Researcher: An arginine on one of the target's helices sits among the antibody's light-chain loops, close to another arginine. The target is an HTH arsR-type domain-containing protein, and the binder is an antibody Fv.

Target: MEKEQHFSDNQQKIAKYSKALSHPVRVFILEHLAGNKCCYSGDMADILPIARSTLSEHLKELKKAGLIQGEINPPYIKYCVNRTNWEEAKELLGNFFNQ

Starting design: VH: QITLKESGPTLVKPTQTLTLTCTFSGFSVDDDDVKVSWIRQPPGKALEWLALIQWNDHKLNNPSLKSRLTVTKDTSKNQVVLTMTNMDPVDTATYYCARLYYFNELEYWGQGTLVTVSS VL: DIQMTQSPSSLSTSVGDRVTITCRASQGIRNELAWYQQKPGKAPKLLIYEASSLQSGVASRFSGSGSGTDFTFTISSLQPEDVATYFCQQYIKAPITFGQGTKLEIK

Computed backbone of the complex, before any changes:
């Protein structure tokens, strides 16, 4: 049996964005990118005291939540804020906490 | 070579449900960072954004149409489907699907399909 | 919702002239703005993204500038093939919105 959707779209998005924010490494990454900056993953690895595989896992979590996106041009991966989703997250979380 | 093509009915009666399909070539709808949007243009009027679906199934809808719109993707057919309920003559427009690029600019557009809503 | 207002709504000028079209956003959109060209019966074509970046394969006579709320699109020397409608798009937040368009004609 397919499970019925019990939660609203907004509730699910708030949970997804909150999960993405629930680690200080991911908060650091987002703060670093917030100034309309993009950053290569290699450069980010130079400023964080973590293994490259751990950094890769955090970047995947942020991308899965939709807060960042990668540039298409391998072998270098450049990450930027997904500004449209960032603004959605700001509105949803802001409204949630102002109620 | 990247192409998008809209398909579906060109004439719909008021109150009916419109279903349009966008078929892609040259990329997969599930490719990393791929985003697809539906946009419409009433004759002689400005473009109106309808919806956006992303490779991770994240969706954004125009809030003025939210209750009427459903956007889904079919990875096996490499398609995105727009369903719009309760059509009205004011919904007469050319409907486009488009692939968004990195910063959500609309890089690749389908040719568009005119949908006329009349009795 | 962010309203995008273009000026002028139409423009008629001569080949070789400089063309300037403006777009104003009802609230700050940073540089999250694109410009499109649309010829009759055709889908729009992306010209400029991020306010000032030229799309690959687009002629260098097209340019864009601005940030925040006020943006300008320029054709440095109008060519016959530039007859079209031009419009801006903001993509900082949903709903994504477009300017109403500027119809460009040659005298």
């Amino acid at each position: 049996m397919e499970k019925e959707q019990h939660f609203s779209d907004n509730q699910q998005k708030i949970a997804k964005y909150s999960k993405a924010l629930s680690h200080p490494v991911r908060v650091f990454i987002l703060e670093h990118l917030a100034g309309n900056k993009c950053c290569y993953s290699g450069d980010m690895a130079d400023i964080l005291p973590i293994a490259r595989s751990t950094l890769s896992e955090h970047l995947k979590e942020l991308k899965k939540a939709g807060l960042i996106q990668g540039e298409i041009n391998p072998p270098y991966i450049k990450y930027c804020v997904n500004r449209t989703n960032w603004e959605e997250a700001k509105e949803l979380l802001g409204n949630f906490f102002n109620q | 070579q990247i192409t998008l093509k809209e398909s579906g009915p060109t004439l719909v009666k008021p109150t009916q449900t419109l279903t349009l399909t966008c078929t892609f070539s040259g990329f997969s709808v599930d490719d990393d960072d791929v985003k697809v949007s539906w946009i419409r243009q009433p004759p002689g009027k400005a473009l109106e954004w309808l919806a956006l679906i992303q490779w991770n199934d994240h969706k954004l809808n125009n809030p003025s149409l939210k209750s009427r719109l459903t956007v889904t993707k079919d990875t096996s057919k490499n398609q995105v489907v727009l369903t719009m309920t309760n059509m009205d003559p004011v919904d007469t427009a050319t409907y486009y699907c488009a692939r968004l690029y990195y910063f959500n600019e609309l890089e690749y557009w389908g040719q568009g399909t005119l949908v006329t809503v009349s009795s | 919702d962010i309203q995008m207002t273009q000026s002028p709504s139409s423009l008629s000028t001569s080949v070789g002239d400089r063309v300037t079209i403006t777009c104003r956003a009802s609230q700050g959109i940073r540089n999250e703005l694109a410009w499109y060209q649309q010829k009759p019966g055709k889908a729009p074509k992306l010209l400029i993204y991020e306010a000032s970046s030229l799309q690959s394969g687009v002629a260098s006579r097209f340019s864009g500038s601005g940030s925040g709320t006020d943006f300008t699109f320029t054709i440095s020397s109008l060519q016959p093939e530039d007859v079209a409608t031009y419009f801006c798009q903001q993509y900082i937040k949903a709903p994504i919105t477009f300017g109403q368009g500027t119809k460009l004609e040659i005298k």

How do they meet?

Modeller: All structures and binding outcomes here are a model's predictions, not laboratory measurements. HC and LC mark the antibody's heavy and light chains, each numbered sequentially. That arginine is target Arg83, which the LC meets along with target Thr84 and Glu87. The HC covers neighbouring helices and the strand from target Gln69 to Glu71. Each mutant is built on and compared with the reference, the best design so far.

Researcher: LC Ile96 has no steady contact with the target. What does I96H do?

Modeller: It is predicted to bind better and becomes the reference. The histidine rests against target Thr84 and hydrogen-bonds to it, probably supplying a polar partner that isoleucine cannot. Elsewhere, HC Asn104 gains a hydrogen bond to target Asn82, while HC His58 loses its bond to target Lys16.

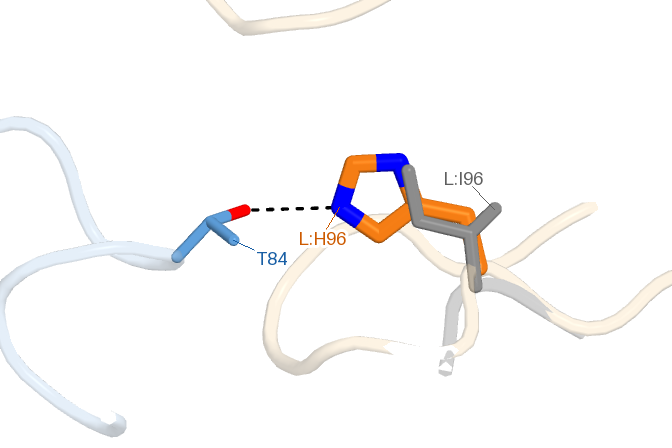
LC I96H beside target Thr84, with the old side chain gray, the new one orange and target residues blue. The close-ups each come from a single predicted structure, whose polar contacts are dashed; the text goes by what most predictions agree on, which may be fewer bonds.

Researcher: HC Tyr102 lies against target Gly70 and Glu71. It hydrogen-bonds to the backbone of target Ile72 and, through its own backbone, to target Gln69. What about Y102D?

Modeller: Predicted binding is far worse, and the complex has no reliable arrangement. A short carboxylate presumably cannot cover the strand as a ring does, and target Glu71 may repel it.

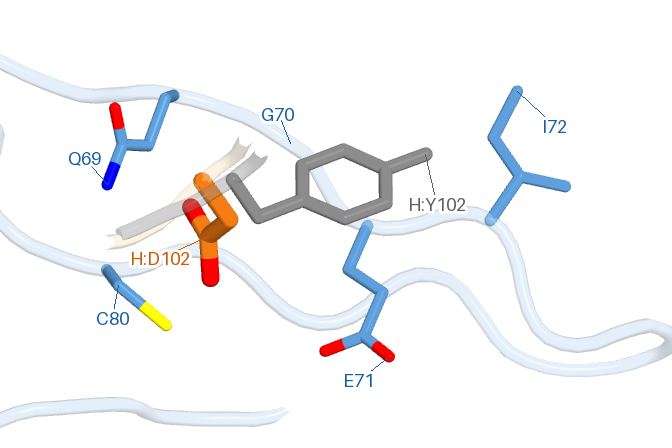
HC Y102D, laid onto the earlier design's pose, with target Gln69 to Ile72 and Cys80.

Researcher: LC Ile92 leans on target Arg83. How does I92W fare?

Modeller: This substitution is predicted to be very harmful. The antibody cannot be placed with confidence, so there are no new contacts to interpret. The rigid indole may be too bulky here.

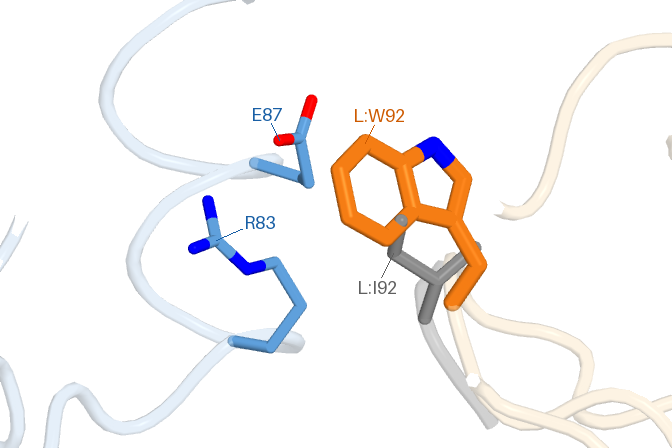
LC I92W with target Arg83 and Glu87.

Researcher: LC Arg30 touches target Arg83, bringing positive charges together. What happens with R30E?

Modeller: The mutant is predicted to bind worse. The glutamate forms a salt bridge with target Arg83, and HC His58 regains its bond to target Lys16, neither of which explains the decline. The lost packing may matter more than the charge pairing.

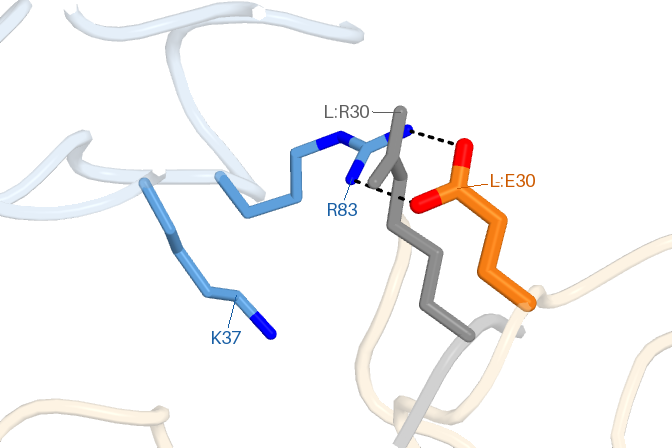
LC R30E with target Lys37 and Arg83.

Researcher: And LC I92G, which removes the isoleucine side chain lying against target Arg83?

Modeller: That is predicted to be harmful. Glycine only grazes target Arg83, Thr84 and Glu87. Salt bridges appear from LC Arg30 to target Glu87 and from LC Glu32 to target Arg83, but apparently they do not offset the missing side chain or a looser loop.

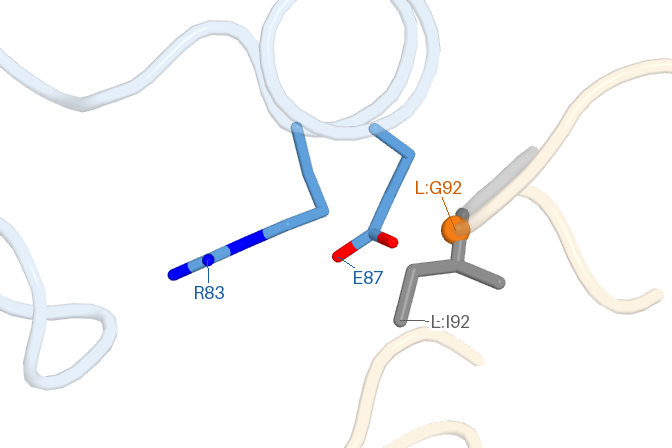
LC I92G with target Arg83 and Glu87.

Researcher: LC His96 touches and hydrogen-bonds to target Thr84. What does H96Y give?

Modeller: It is predicted to bind far worse, with no dependable placement on the target. Tyrosine can hydrogen-bond too, but it is probably too long for the space histidine occupies.

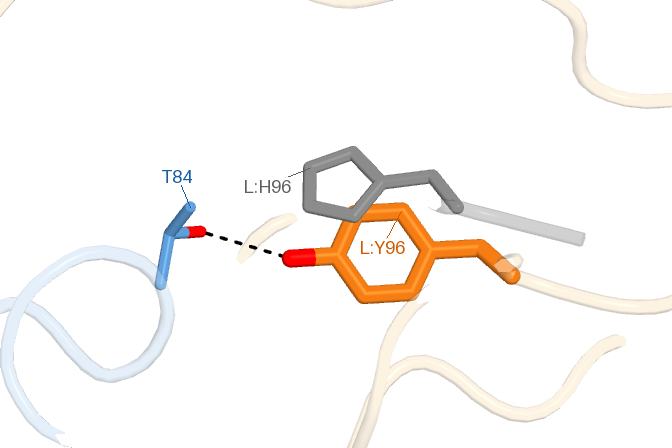
LC H96Y with target Thr84.

Researcher: HC Y102F takes the hydroxyl off the tyrosine that covers target Gly70 and Glu71 and bonds to the target's Ile72 backbone. What follows?

Modeller: The substitution is predicted to be helpful, and it joins LC I96H in the reference. Phenylalanine gives up that bond, keeps its backbone bond to target Gln69, and lies across target Gln69, Gly70, Glu71 and Cys80. HC Tyr101 also gains a hydrogen bond to target Glu71. A fully nonpolar ring seems to settle better here, where the target's glycine leaves the strand surface open.

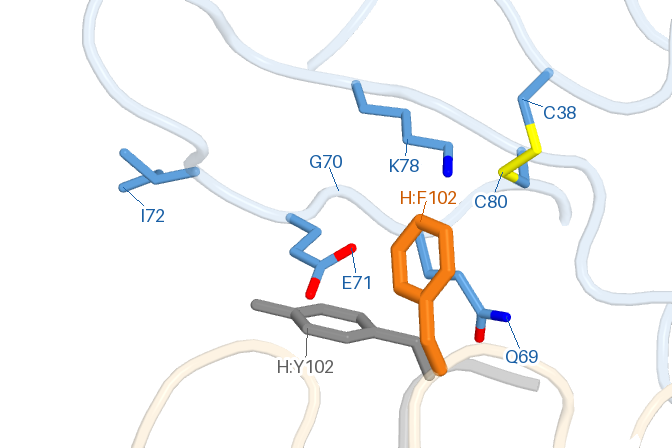
HC Y102F with target residues including Gln69 to Ile72 and Cys80.

Researcher: HC Asp32 forms a salt bridge with target Lys63. Does D32E change anything?

Modeller: Predicted binding is about the same, so the reference keeps aspartate. Glutamate makes the same bridge, suggesting that the flexible lysine accommodates either length.

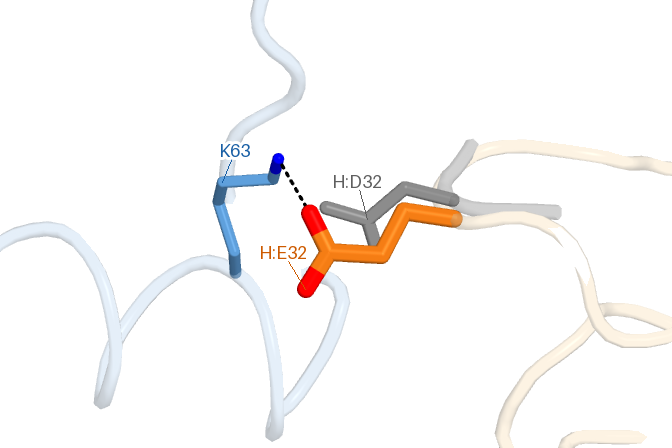
HC D32E with target Lys63.

Researcher: What about LC H96T, replacing the histidine bonded to target Thr84?

Modeller: This mutant is predicted to bind worse. Threonine makes no lasting target contact, so it is probably too short, polar though it is. HC Gln54 also loses its bond to target Asn82, and HC Trp55 its contact with target Gly66.

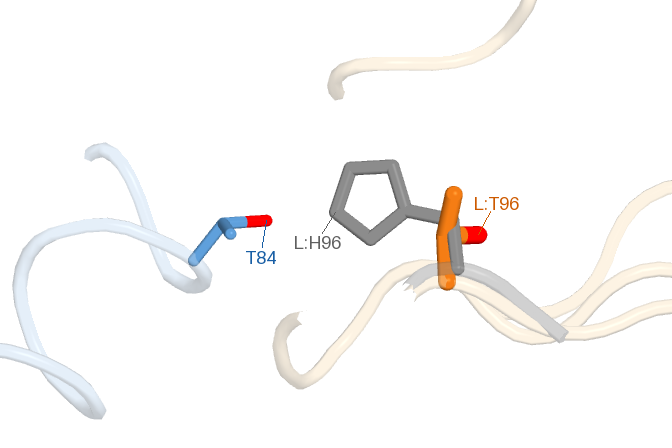
LC H96T with target Thr84.

Researcher: LC Glu32 rests against target Arg83. How does E32D compare?

Modeller: It is predicted to be harmless, with no gain, and is not carried forward. The shorter aspartate hardly reaches target Arg83, so close contact from this position seems dispensable.

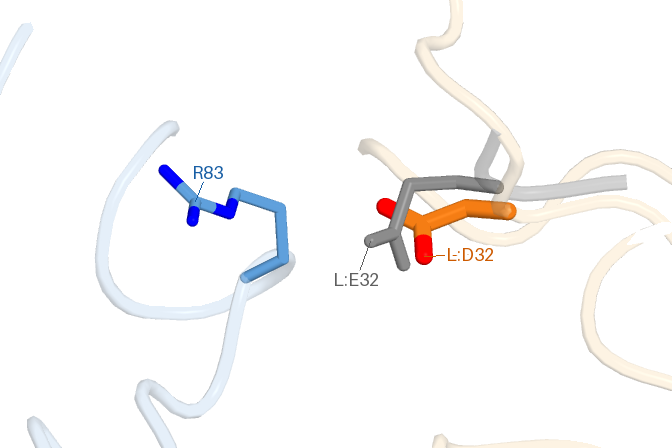
LC E32D with target Arg83.

Researcher: HC His58 touches target Lys13 and Tyr17 and hydrogen-bonds to target Tyr17 and Glu88. HC Phe102 covers target Gln69 to Glu71 and Cys80. What if H58N and F102Y come together?

Modeller: Together they are predicted to be very harmful. Asparagine keeps only the bond to target Glu88. Tyrosine touches target Glu71 and Cys80 but lacks the backbone bond to target Gln69. Tyrosine already ranks below phenylalanine here, and losing the histidine ring plausibly adds to the cost, but their shares cannot be separated.

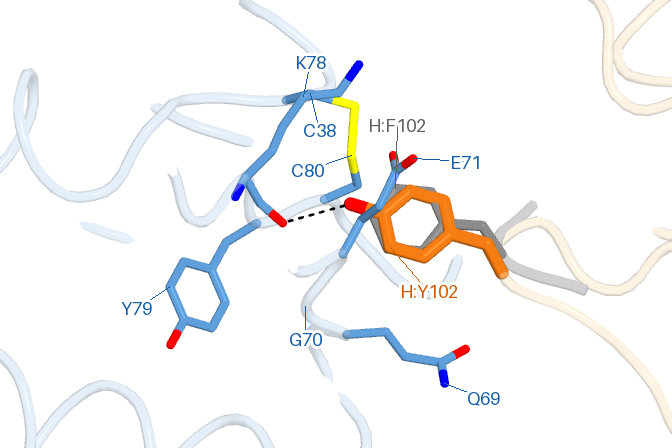
HC F102Y with target residues including Gln69 to Glu71 and Cys80.

Researcher: HC Leu60 sits against target Glu88. What does L60T do?

Modeller: The mutant is predicted to bind about as well, and the reference stands. Threonine hydrogen-bonds to target Glu88, apparently an even trade for leucine's packing.

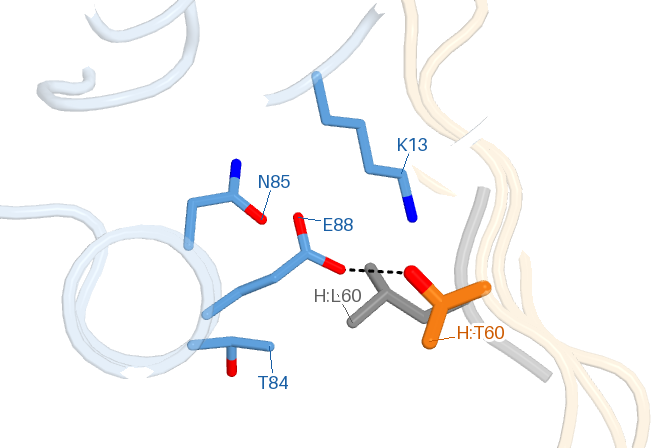
HC L60T with target Lys13, Thr84, Asn85 and Glu88.

Researcher: In this reference, HC Trp55 lies against target Lys63 and Gly66, while LC Ile92 only brushes target Arg83, Thr84 and Glu87. What about HC W55M with LC I92M?

Modeller: The pair is predicted to bind better, and both substitutions enter the reference. HC Met55 makes only glancing contact with target Lys63 and Lys64, whereas LC Met92 settles against target Arg83 and Glu87. HC His58 recovers its bond to target Lys16. Flexible LC Met92 may fit along the carbon stems of its charged neighbours, but neither substitution appears alone, so neither can take the credit.

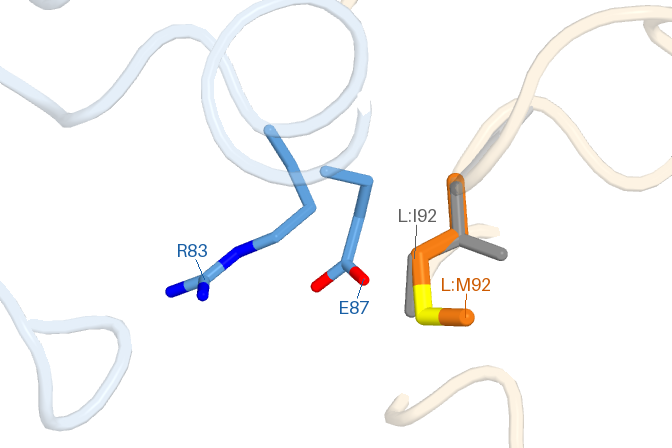
LC I92M with target Arg83 and Glu87.

Researcher: HC Phe102 spans the strand patch around target Gly70, and LC Met92 meets target Arg83 and Glu87. How does HC F102N with LC M92F fare?

Modeller: Binding is predicted to be far worse. HC Asn102 retains contact only with target Gly70, although HC Phe103 now touches target Gln69. LC Phe92 keeps methionine's partners. Lost coverage of the strand is a likely cause, consistent with HC Y102D, though the LC substitution may contribute.

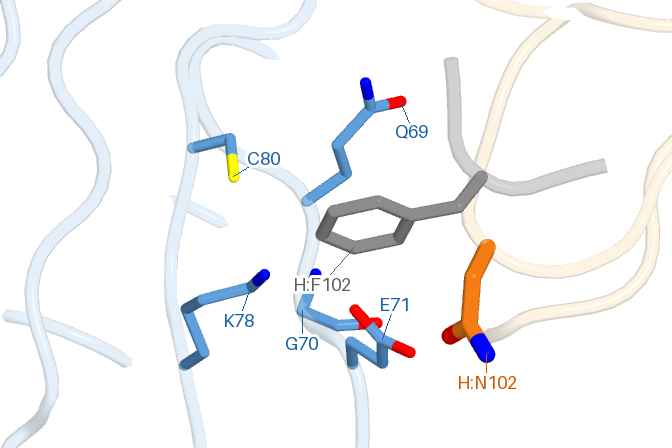
HC F102N with target Gln69 to Glu71, Lys78 and Cys80.

Researcher: LC Arg30 still lies against the like-charged target Arg83. What does R30Y give?

Modeller: Predicted binding is essentially unchanged, so arginine stays. Tyrosine keeps the packing without the charge. Taken with LC R30E, this suggests that lying against target Arg83 counts for more here than complementing its charge.

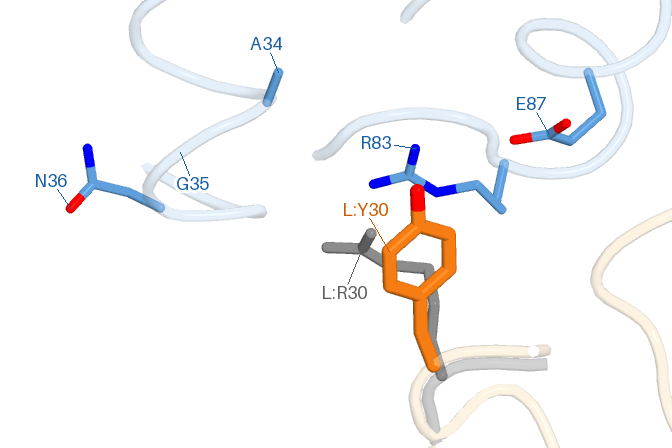
LC R30Y with target Ala34 to Asn36, Arg83 and Glu87.

Researcher: And LC E32W, at the glutamate that also touches target Arg83?

Modeller: It is predicted to be strongly harmful. Tryptophan contacts target Asn36 and Arg83, and HC Asp32 and Met55 gain packing against target Lys63. However, LC Arg30 no longer rests on target Arg83, and HC Asn104 loses its bond to target Asn82. Since the smaller aspartate is tolerated, the ring's bulk may disturb its neighbours, or the negative charge may matter.

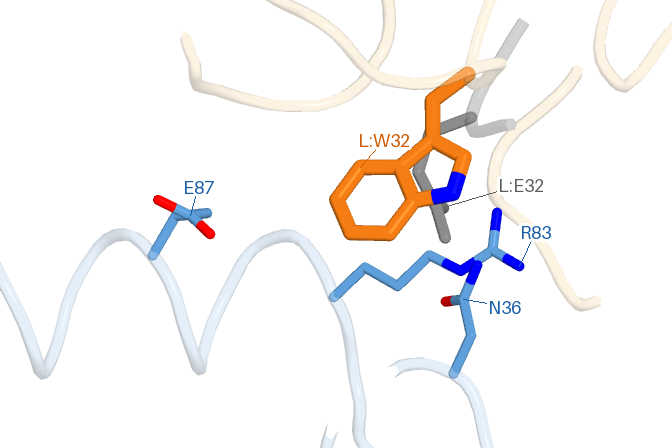
LC E32W with target Asn36, Arg83 and Glu87.

Researcher: HC Asp33 has a salt bridge to target Lys63. What happens with D33G?

Modeller: The change is predicted to be harmless, and the reference stays as it is. Glycine has no persistent target contact. Neighbouring HC Asp32 may be partner enough for the lysine.

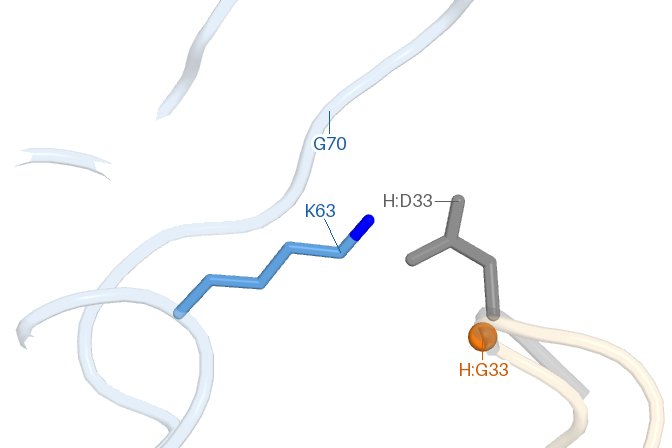
HC D33G with target Lys63 and Gly70.

Researcher: Which design ranks highest overall?

Modeller: The one carrying HC W55M and Y102F with LC I92M and I96H. It is predicted to bind far better than the start, with a confidently modelled interface.

Its sequence: VH: QITLKESGPTLVKPTQTLTLTCTFSGFSVDDDDVKVSWIRQPPGKALEWLALIQMNDHKLNNPSLKSRLTVTKDTSKNQVVLTMTNMDPVDTATYYCARLYFFNELEYWGQGTLVTVSS VL: DIQMTQSPSSLSTSVGDRVTITCRASQGIRNELAWYQQKPGKAPKLLIYEASSLQSGVASRFSGSGSGTDFTFTISSLQPEDVATYFCQQYMKAPHTFGQGTKLEIK

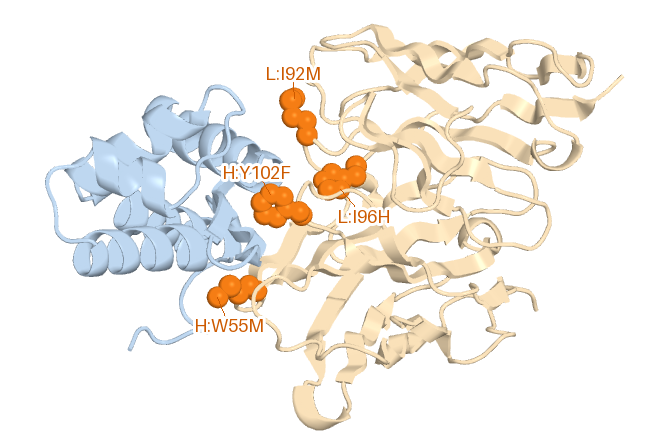
The whole final complex, with the target pale blue, the binder pale orange and side chains that differ from the start as orange spheres.

Researcher: What does this target want from a binder?

Modeller: The predictions favor a nonpolar ring at HC 102, covering target Gln69 to Glu71 and Cys80, and a histidine at LC 96, sized to hydrogen-bond to target Thr84. Beside target Arg83, they favor a medium-sized hydrophobic residue at LC 92, an acidic one at LC 32, and a side chain large enough to pack at LC 30. Methionine at LC 92 is supported only together with HC Met55. HC His58 also looks worth keeping for its bonds to target Lys16, Tyr17 and Glu88, though that evidence likewise comes from a paired change.

There is predicted latitude for glutamate at HC 32, glycine at HC 33 or threonine at HC 60. The predictions argue against small polar residues at HC 102, tryptophan at LC 32 or 92, glycine at LC 92, and tyrosine or threonine at LC 96. They also disfavor glutamate at LC 30, where a salt bridge to target Arg83 comes at the expense of packing.